Fitting an antibody to an AsnC family regulator

A protein surface that mixes oily side chains with charged and polar ones poses a chemical problem: a binder must cover the oily parts without leaving polar groups cut off from water and unpaired. Here that surface belongs to an AsnC family transcriptional regulator from Robiginitomaculum sp., and the binder is an antibody Fv. All structures and binding effects below are computed, not measured.

Target sequence: MSAALDKLDVKILDVIQHDASLNSKSIGERVGLSSSPCYRRIKRMEDDGIVEQRVARLSRRDLGFRFGAFVEIKLKQPNYNNIIMFELAMLALPEVLLCRGVSGDVDFILHVVTLELSQFDVFLHSNILSMDIVSGVSSRVIVRCTKDSVVLPLKYIDV

Starting antibody: VH: EVQLVESGGGLVQPGGSLRLSCAASGFIFRSLVSHWVRQAPGKGLEWVASIVLYYNKPYYADSVKGRFTISADTSKNTAYLQMNSLRAEDTAVYYCARNSRGGSGNAMVYWGQGTLVTVSS VL: DIQMTQSPSSLSASVGDRVTITCRASQSIINNVAWYQQKPGKAPKLLIYSNSYLQSGVPSRFSGSRSGTDFTLTISSLQPEDFATYYCQQLNYPPRWTFGQGTKVEIK

Computed backbone of the complex, before any changes:
Amino acid sequence: MSAALDKLDVKILDVIQHDASLNSKSIGERVGLSSSPCYRRIKRMEDDGIVEQRVARLSRRDLGFRFGAFVEIKLKQPNYNNIIMFELAMLALPEVLLCRGVSGDVDFILHVVTLELSQFDVFLHSNILSMDIVSGVSSRVIVRCTKDSVVLPLKYIDV
Amino acid sequence: EVQLVESGGGLVQPGGSLRLSCAASGFIFRSLVSHWVRQAPGKGLEWVASIVLYYNKPYYADSVKGRFTISADTSKNTAYLQMNSLRAEDTAVYYCARNSRGGSGNAMVYWGQGTLVTVSS
Amino acid sequence: DIQMTQSPSSLSASVGDRVTITCRASQSIINNVAWYQQKPGKAPKLLIYSNSYLQSGVPSRFSGSRSGTDFTLTISSLQPEDFATYYCQQLNYPPRWTFGQGTKVEIK
């Protein structure tokens, strides 16, 4: 841990993670701080990297991103060069929302979104199946999204 | 906000050494690639070196391979370029740059102000 | 290594003109060209990433496109603040990222 958090820091984080649009005054009112001390705590946590970003969450369905899949990737040889090659390639692809290195019988799990199935097929052939380092690709089409949260269960933090 | 500040530039004789530093503040992403890009007076941009921070894996342009070493200290949010066996053609403004995990691919989103290295007798 | 040949090396244009700058890659690359603007005495500024995606805060008069190994930056209606030098960069694998030689856009 790069920095020690106190109970007020955790309360601020809980407010921010539910509504990042609030200013320091509004956050302060919710946690029992005036605007200036609240701002300084938030600024410190941003500078320390505890608050990674403040962004809006968008509706994929309502914007027309109607197709999603988790894609399992197996590399031919999962050495560091091939892992870096794959990761840098995935960073360049806007359709890839997540790329996670995993343990077990596959090397990566991707979360891929497109407007429709035909675009997903083109995406796979153009960007994944074309890579010589990839030996296996298995797609799991997302048929329903019951929960898609980035909210951390902050009550588990011992402060 | 992310800020990058280069330091360590100066005047040095051919064959000499310098160590450049790039201090990052507001740094958010642990998987960032850190870069050095140079620009000789009146010339274009030239990629020099990059380091994939998570793996500590460096990459070098052929013009500097064997003479320059890129490194990083993630606990200090600082990248370094150790330049040895300097030549007159290494004279340039040296920029550090970083990509962003936040959706701009591998592009160099963040740039420092540059530090001048002059290699002259 | 992938060579990026940028053309023209310079051009003169008037405010309101449509300006087109081209980079040609020496071999096929996958969706991985960035464009930068640089003004004298300043660091480069990212305009376009992944061939055609506009960086946050960049005016919509800038656009990028690809046709085969040719990558194009277009400024639809040149403004006074757009007089600068523009660079393309390939970001393909392996990580040997190269810039084009630059295009200086000057006021006519």

Numbering runs sequentially along each chain. At the outset, heavy-chain Tyr55 lies against target Tyr80, Ile83 and Ile84 and hydrogen-bonds to Glu87, while the light chain reaches target Met85, Leu88, Ala92 and Pro94.

The first step makes heavy-chain I28T and V109A. Ile28 rests against target Glu52, and Val109 has no stable target contact. The bottom line is predicted binding about unchanged. Neither new residue engages the target, although heavy-chain Leu32 now meets target Leu91. The starting design remains the current lead.

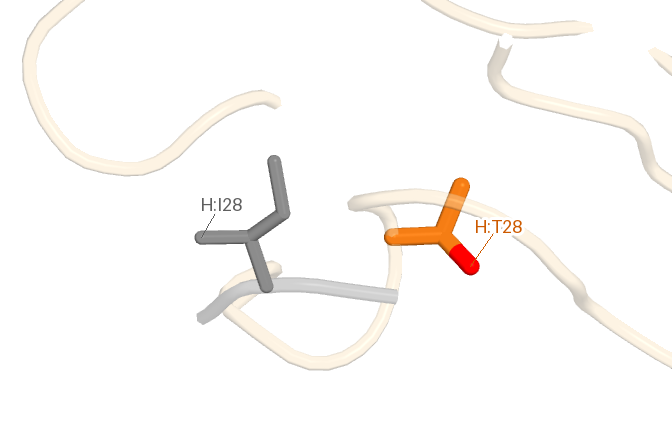
Heavy-chain I28T, with the old binder overlaid on the new pose, the old side chain gray and the new orange; target residues, blue elsewhere, are too distant to draw. Each close-up shows one of several predicted models, with close polar atoms joined by dashes; the text follows the consensus of the predictions, so the two can differ.

Next come heavy-chain I28K and light-chain Y93F, replacing residues that touch target Glu52 and Met85, respectively. The pair leaves computed affinity about level and is dropped. In a shifted pose, Lys28 only grazes the target, and Phe93 covers target Met85 and Leu88. Light-chain Pro95 loses that leucine, so gains and losses may cancel.

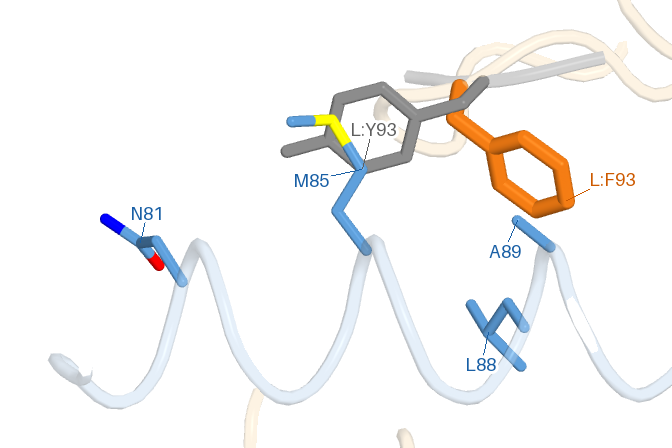
Light-chain Y93F with target Asn81, Met85, Leu88 and Ala89.

Heavy-chain L32Y and R101Y replace a leucine with no lasting contact and an arginine near target Arg100. When they are introduced, the modelled complex is tighter, and both carry forward. Tyr32 hydrogen-bonds to target Glu87 and lies against Leu88 and Leu91, which Tyr101 also brushes. New packing and relief of charge repulsion could both contribute.

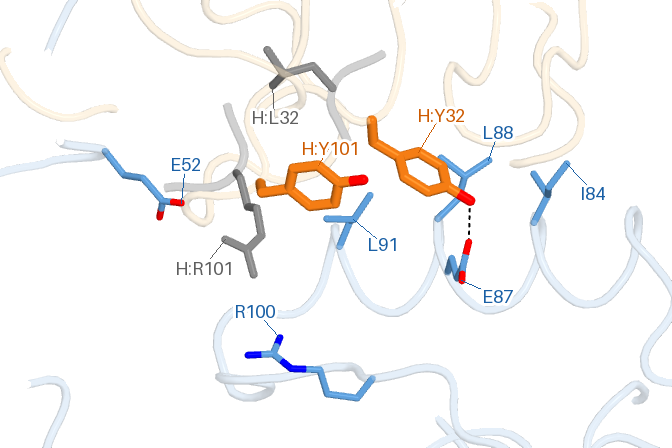
Heavy-chain L32Y and R101Y with target Glu87, Leu88, Leu91 and Arg100.

Heavy-chain F29R changes a phenylalanine with no regular target partner. In this variant, the predicted bond with the target is stronger than in the current lead, so Arg29 is kept. It only skims target Gly49 and Glu52. Attraction to the glutamate may help, but such faint contacts do not settle the cause.

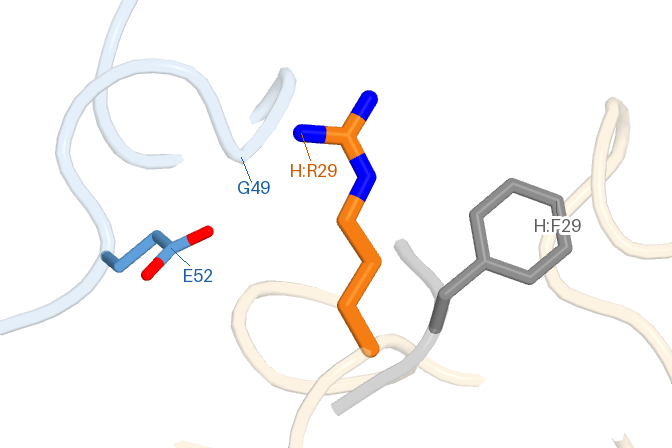
Heavy-chain F29R with target Gly49 and Glu52.

The next step combines heavy-chain I28T and Y32L. Ile28 now has no stable contact, whereas Tyr32 engages target Glu87, Leu88 and Leu91. The variant is expected to associate far less readily and is discarded. Thr28 reaches target Glu52, but Leu32 holds nothing. Since I28T was tolerated in an earlier pair, losing the tyrosine's ring and hydroxyl is the likelier cause.

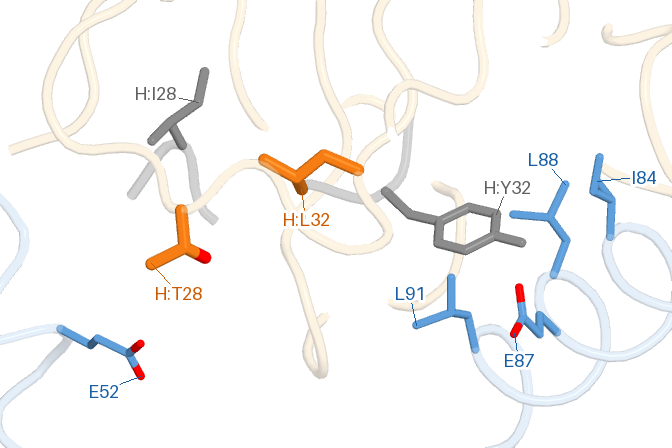
Heavy-chain Y32L and I28T with target Glu52, Glu87, Leu88 and Leu91.

Heavy-chain N99R and Y101F alter residues that lightly touch target Leu91. The upshot is little change in predicted binding, so the current lead stands. Arg99 hydrogen-bonds to the backbone of target Leu91, and Phe101 meets target Gln53. Light-chain Tyr53 loses target Pro94, perhaps offsetting these gains.

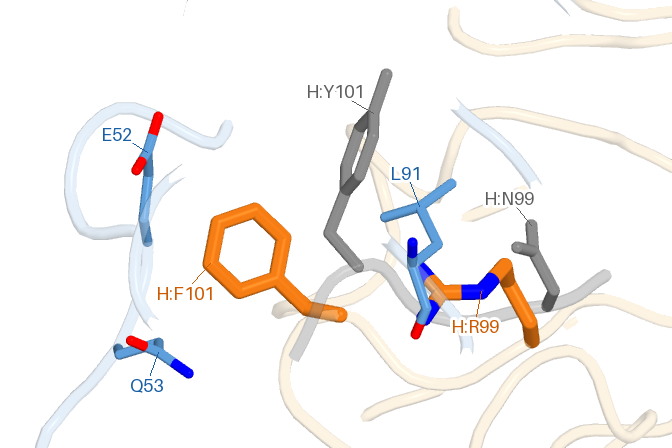
Heavy-chain N99R and Y101F with target Glu52, Gln53 and Leu91.

Heavy-chain G26N comes with light-chain Y93L. The glycine grazes target Glu46, Asp47 and Gly49, and the tyrosine leans on target Met85. These replacements keep modelled affinity about the same, and neither is retained. Asn26 meets target Asp48, while Leu93 moves to target Leu88 and Ala89, apparently trading one nonpolar patch for another.

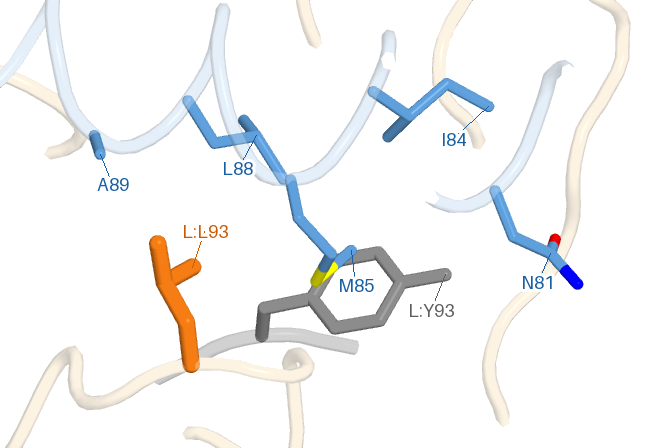
Light-chain Y93L with target Met85, Leu88 and Ala89.

Heavy-chain V52W and light-chain P95L enlarge residues resting on target Ile84 and Leu88, respectively. With both introduced, the predicted complex is far weaker, and they are dropped. Trp52 spreads over target Ile84, Glu87 and Leu88, and Leu95 over target Asn81, Ile84 and Met85. However, the pose shifts, and heavy-chain Tyr32 loses target Glu87 and Leu88. The added bulk probably displaces a better arrangement.

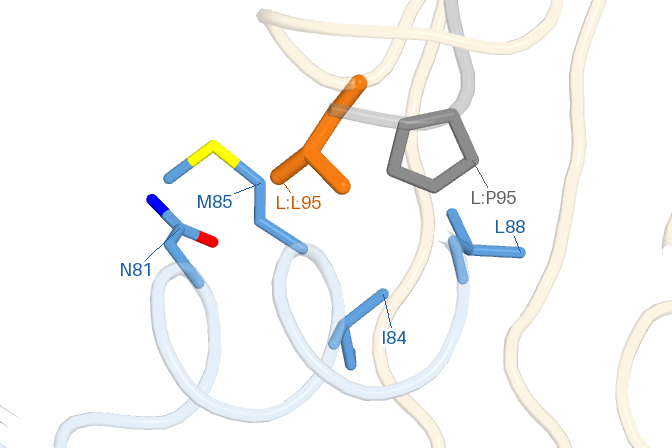
Light-chain P95L, with the old binder overlaid on the new pose, beside target Asn81, Ile84, Met85 and Leu88.

Heavy-chain K57M and light-chain Y93V change side chains touching target Ile84 and Met85, respectively. The computed bond is about as strong as in the current lead, which stays. Both contacts survive, and Met57 adds target Tyr80. Methionine can plausibly stand in for lysine's hydrocarbon stem.

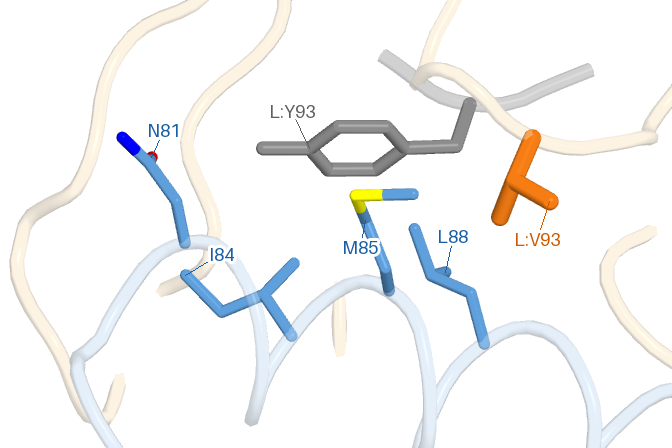
Light-chain Y93V with target Asn81, Ile84, Met85 and Leu88.

Light-chain I29N and N32F follow. Ile29 has no stable target contact, and Asn32 just reaches target Ala92. This variant is predicted to associate more readily and becomes the current lead. Asn29 hydrogen-bonds to target Asp132, while Phe32 covers target Ala89, Ala92 and Leu93. An amide suits a carboxylate and a ring suits a nonpolar patch, so either replacement or both may be responsible.

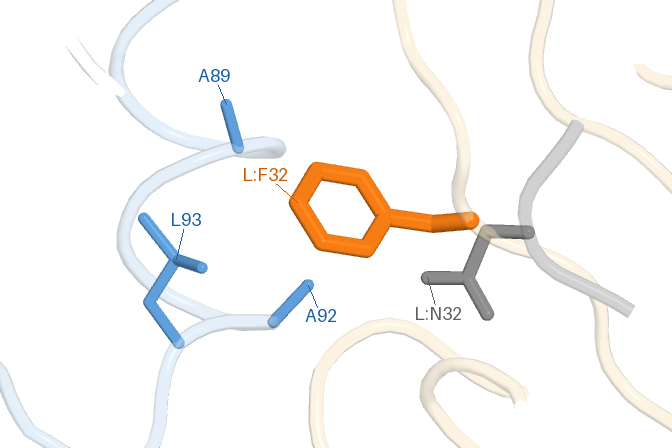
Light-chain N32F with target Ala89, Ala92 and Leu93.

Heavy-chain G26N now appears alone, at a glycine that skims target Asp47. The net result is essentially unaffected predicted binding, and glycine stays. Asn26 only brushes target Lys43 and Asp47, probably too lightly to matter.

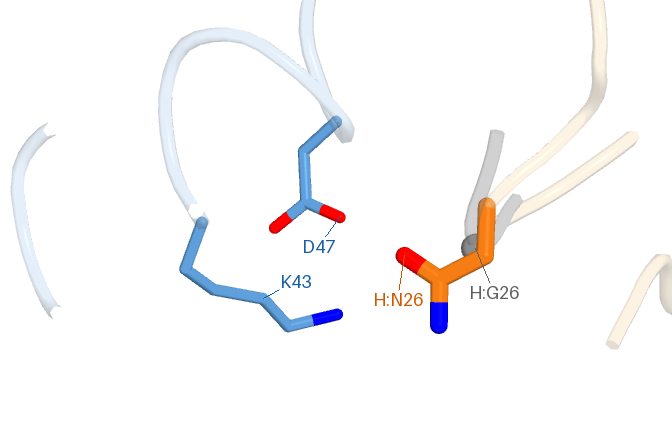
Heavy-chain G26N with target Lys43 and Asp47.

Heavy-chain V52R and Y101M replace residues now seated against target Ile84 and Leu91, respectively. The pair lowers computed affinity sharply and is discarded. Arg52 forms a salt bridge with target Glu87, Met101 has no lasting contact, and the pose shifts. Heavy-chain Tyr32 again loses target Glu87 and Leu88, suggesting that even a complementary charge can be costly if it displaces a neighbor.

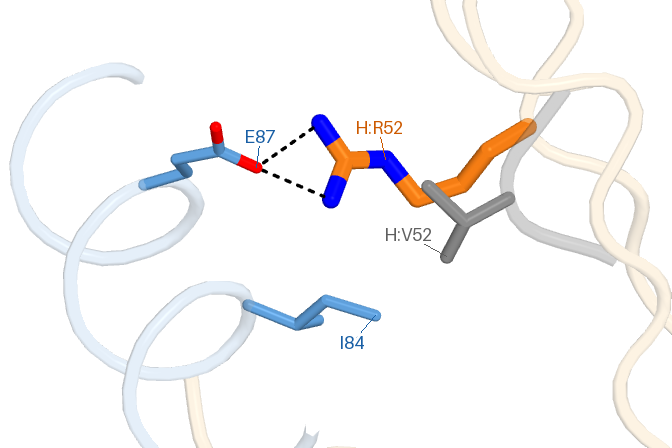
Heavy-chain V52R with target Ile84 and Glu87.

Light-chain P95Y changes a proline nestled against target Asn81, Ile84 and Met85. When it is introduced, the modelled complex is weaker, so proline stays. Tyr95 hydrogen-bonds to target Asn81 but gives up the other partners, and light-chain Leu91 loses target Met85 and Leu88. The new hydrogen bond seemingly cannot repay the lost packing.

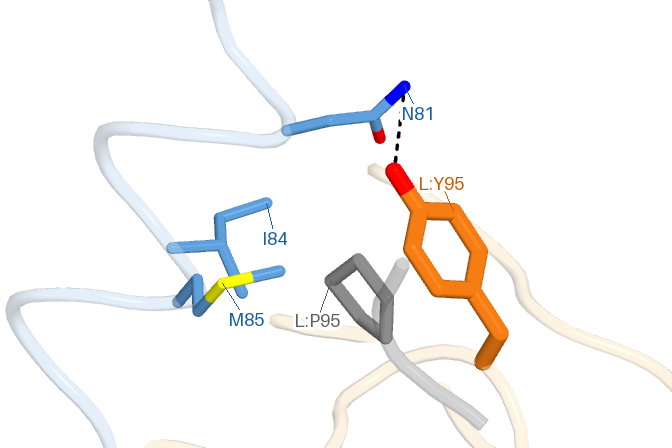
Light-chain P95Y with target Asn81, Ile84 and Met85.

Heavy-chain R30K replaces an arginine that forms a salt bridge with target Glu52. The variant's predicted hold is about as strong as that of the current lead, which remains. Lys30 hardly reaches the glutamate, so the bridge may add little, or a nearby positive charge may suffice.

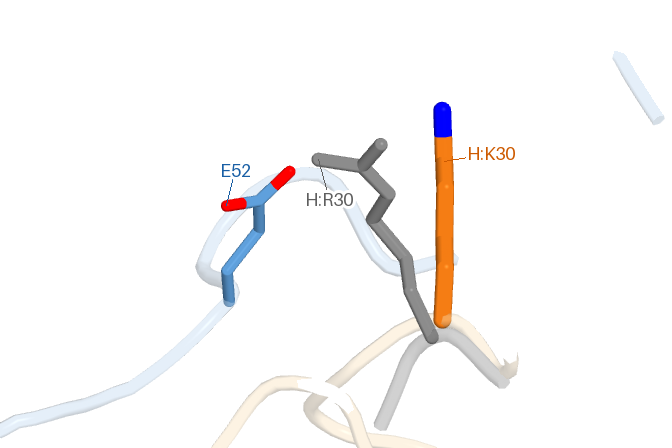
Heavy-chain R30K with target Glu52.

Heavy-chain Y32L is paired with light-chain Y93D. Tyr32 engages target Glu87, Leu88 and Leu91, while Tyr93 hydrogen-bonds to target Asn82 and touches Met85 and Ile133. The variant is expected to associate far less readily and is dropped. Leu32 disengages, and Asp93 keeps only target Met85. This fits the earlier loss of Tyr32, though placing a charge against methionine may also hurt.

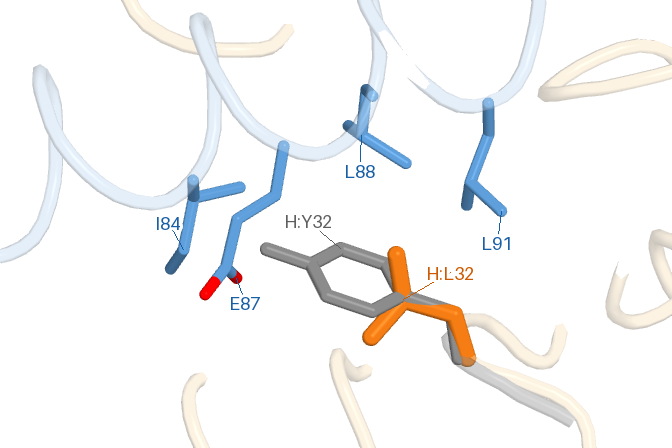
Heavy-chain Y32L with target Ile84, Glu87, Leu88 and Leu91.

The best design overall carries heavy-chain F29R, L32Y and R101Y with light-chain I29N and N32F. Its predicted binding is far better than at the start, and its interface is modelled with confidence.

Final antibody: VH: EVQLVESGGGLVQPGGSLRLSCAASGFIRRSYVSHWVRQAPGKGLEWVASIVLYYNKPYYADSVKGRFTISADTSKNTAYLQMNSLRAEDTAVYYCARNSYGGSGNAMVYWGQGTLVTVSS VL: DIQMTQSPSSLSASVGDRVTITCRASQSNINFVAWYQQKPGKAPKLLIYSNSYLQSGVPSRFSGSRSGTDFTLTISSLQPEDFATYYCQQLNYPPRWTFGQGTKVEIK

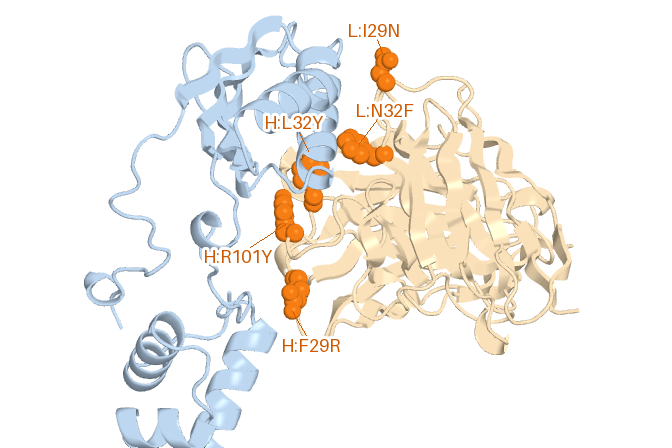
The final complex, with the target pale blue, the antibody pale orange and the changed side chains as orange spheres.

The predictions favor covering target Ile84, Met85, Leu88 and Leu91 while offering hydrogen bonds to Glu87. Heavy-chain Tyr32 and Tyr55 combine the ring and hydroxyl suited to that job. Also favored are heavy-chain Arg29, uncharged heavy-chain Tyr101 in company with Tyr32, and the light-chain pairing of polar Asn29 beside target Asp132 with aromatic Phe32 over target Ala89, Ala92 and Leu93.

The models prefer compact residues at heavy-chain Val52 and light-chain Pro95. Light-chain position 93 accepts several nonpolar side chains in the combinations tried, while aspartate there is suspect. Above all, the predictions argue against removing or displacing heavy-chain Tyr32, even for attractive new contacts.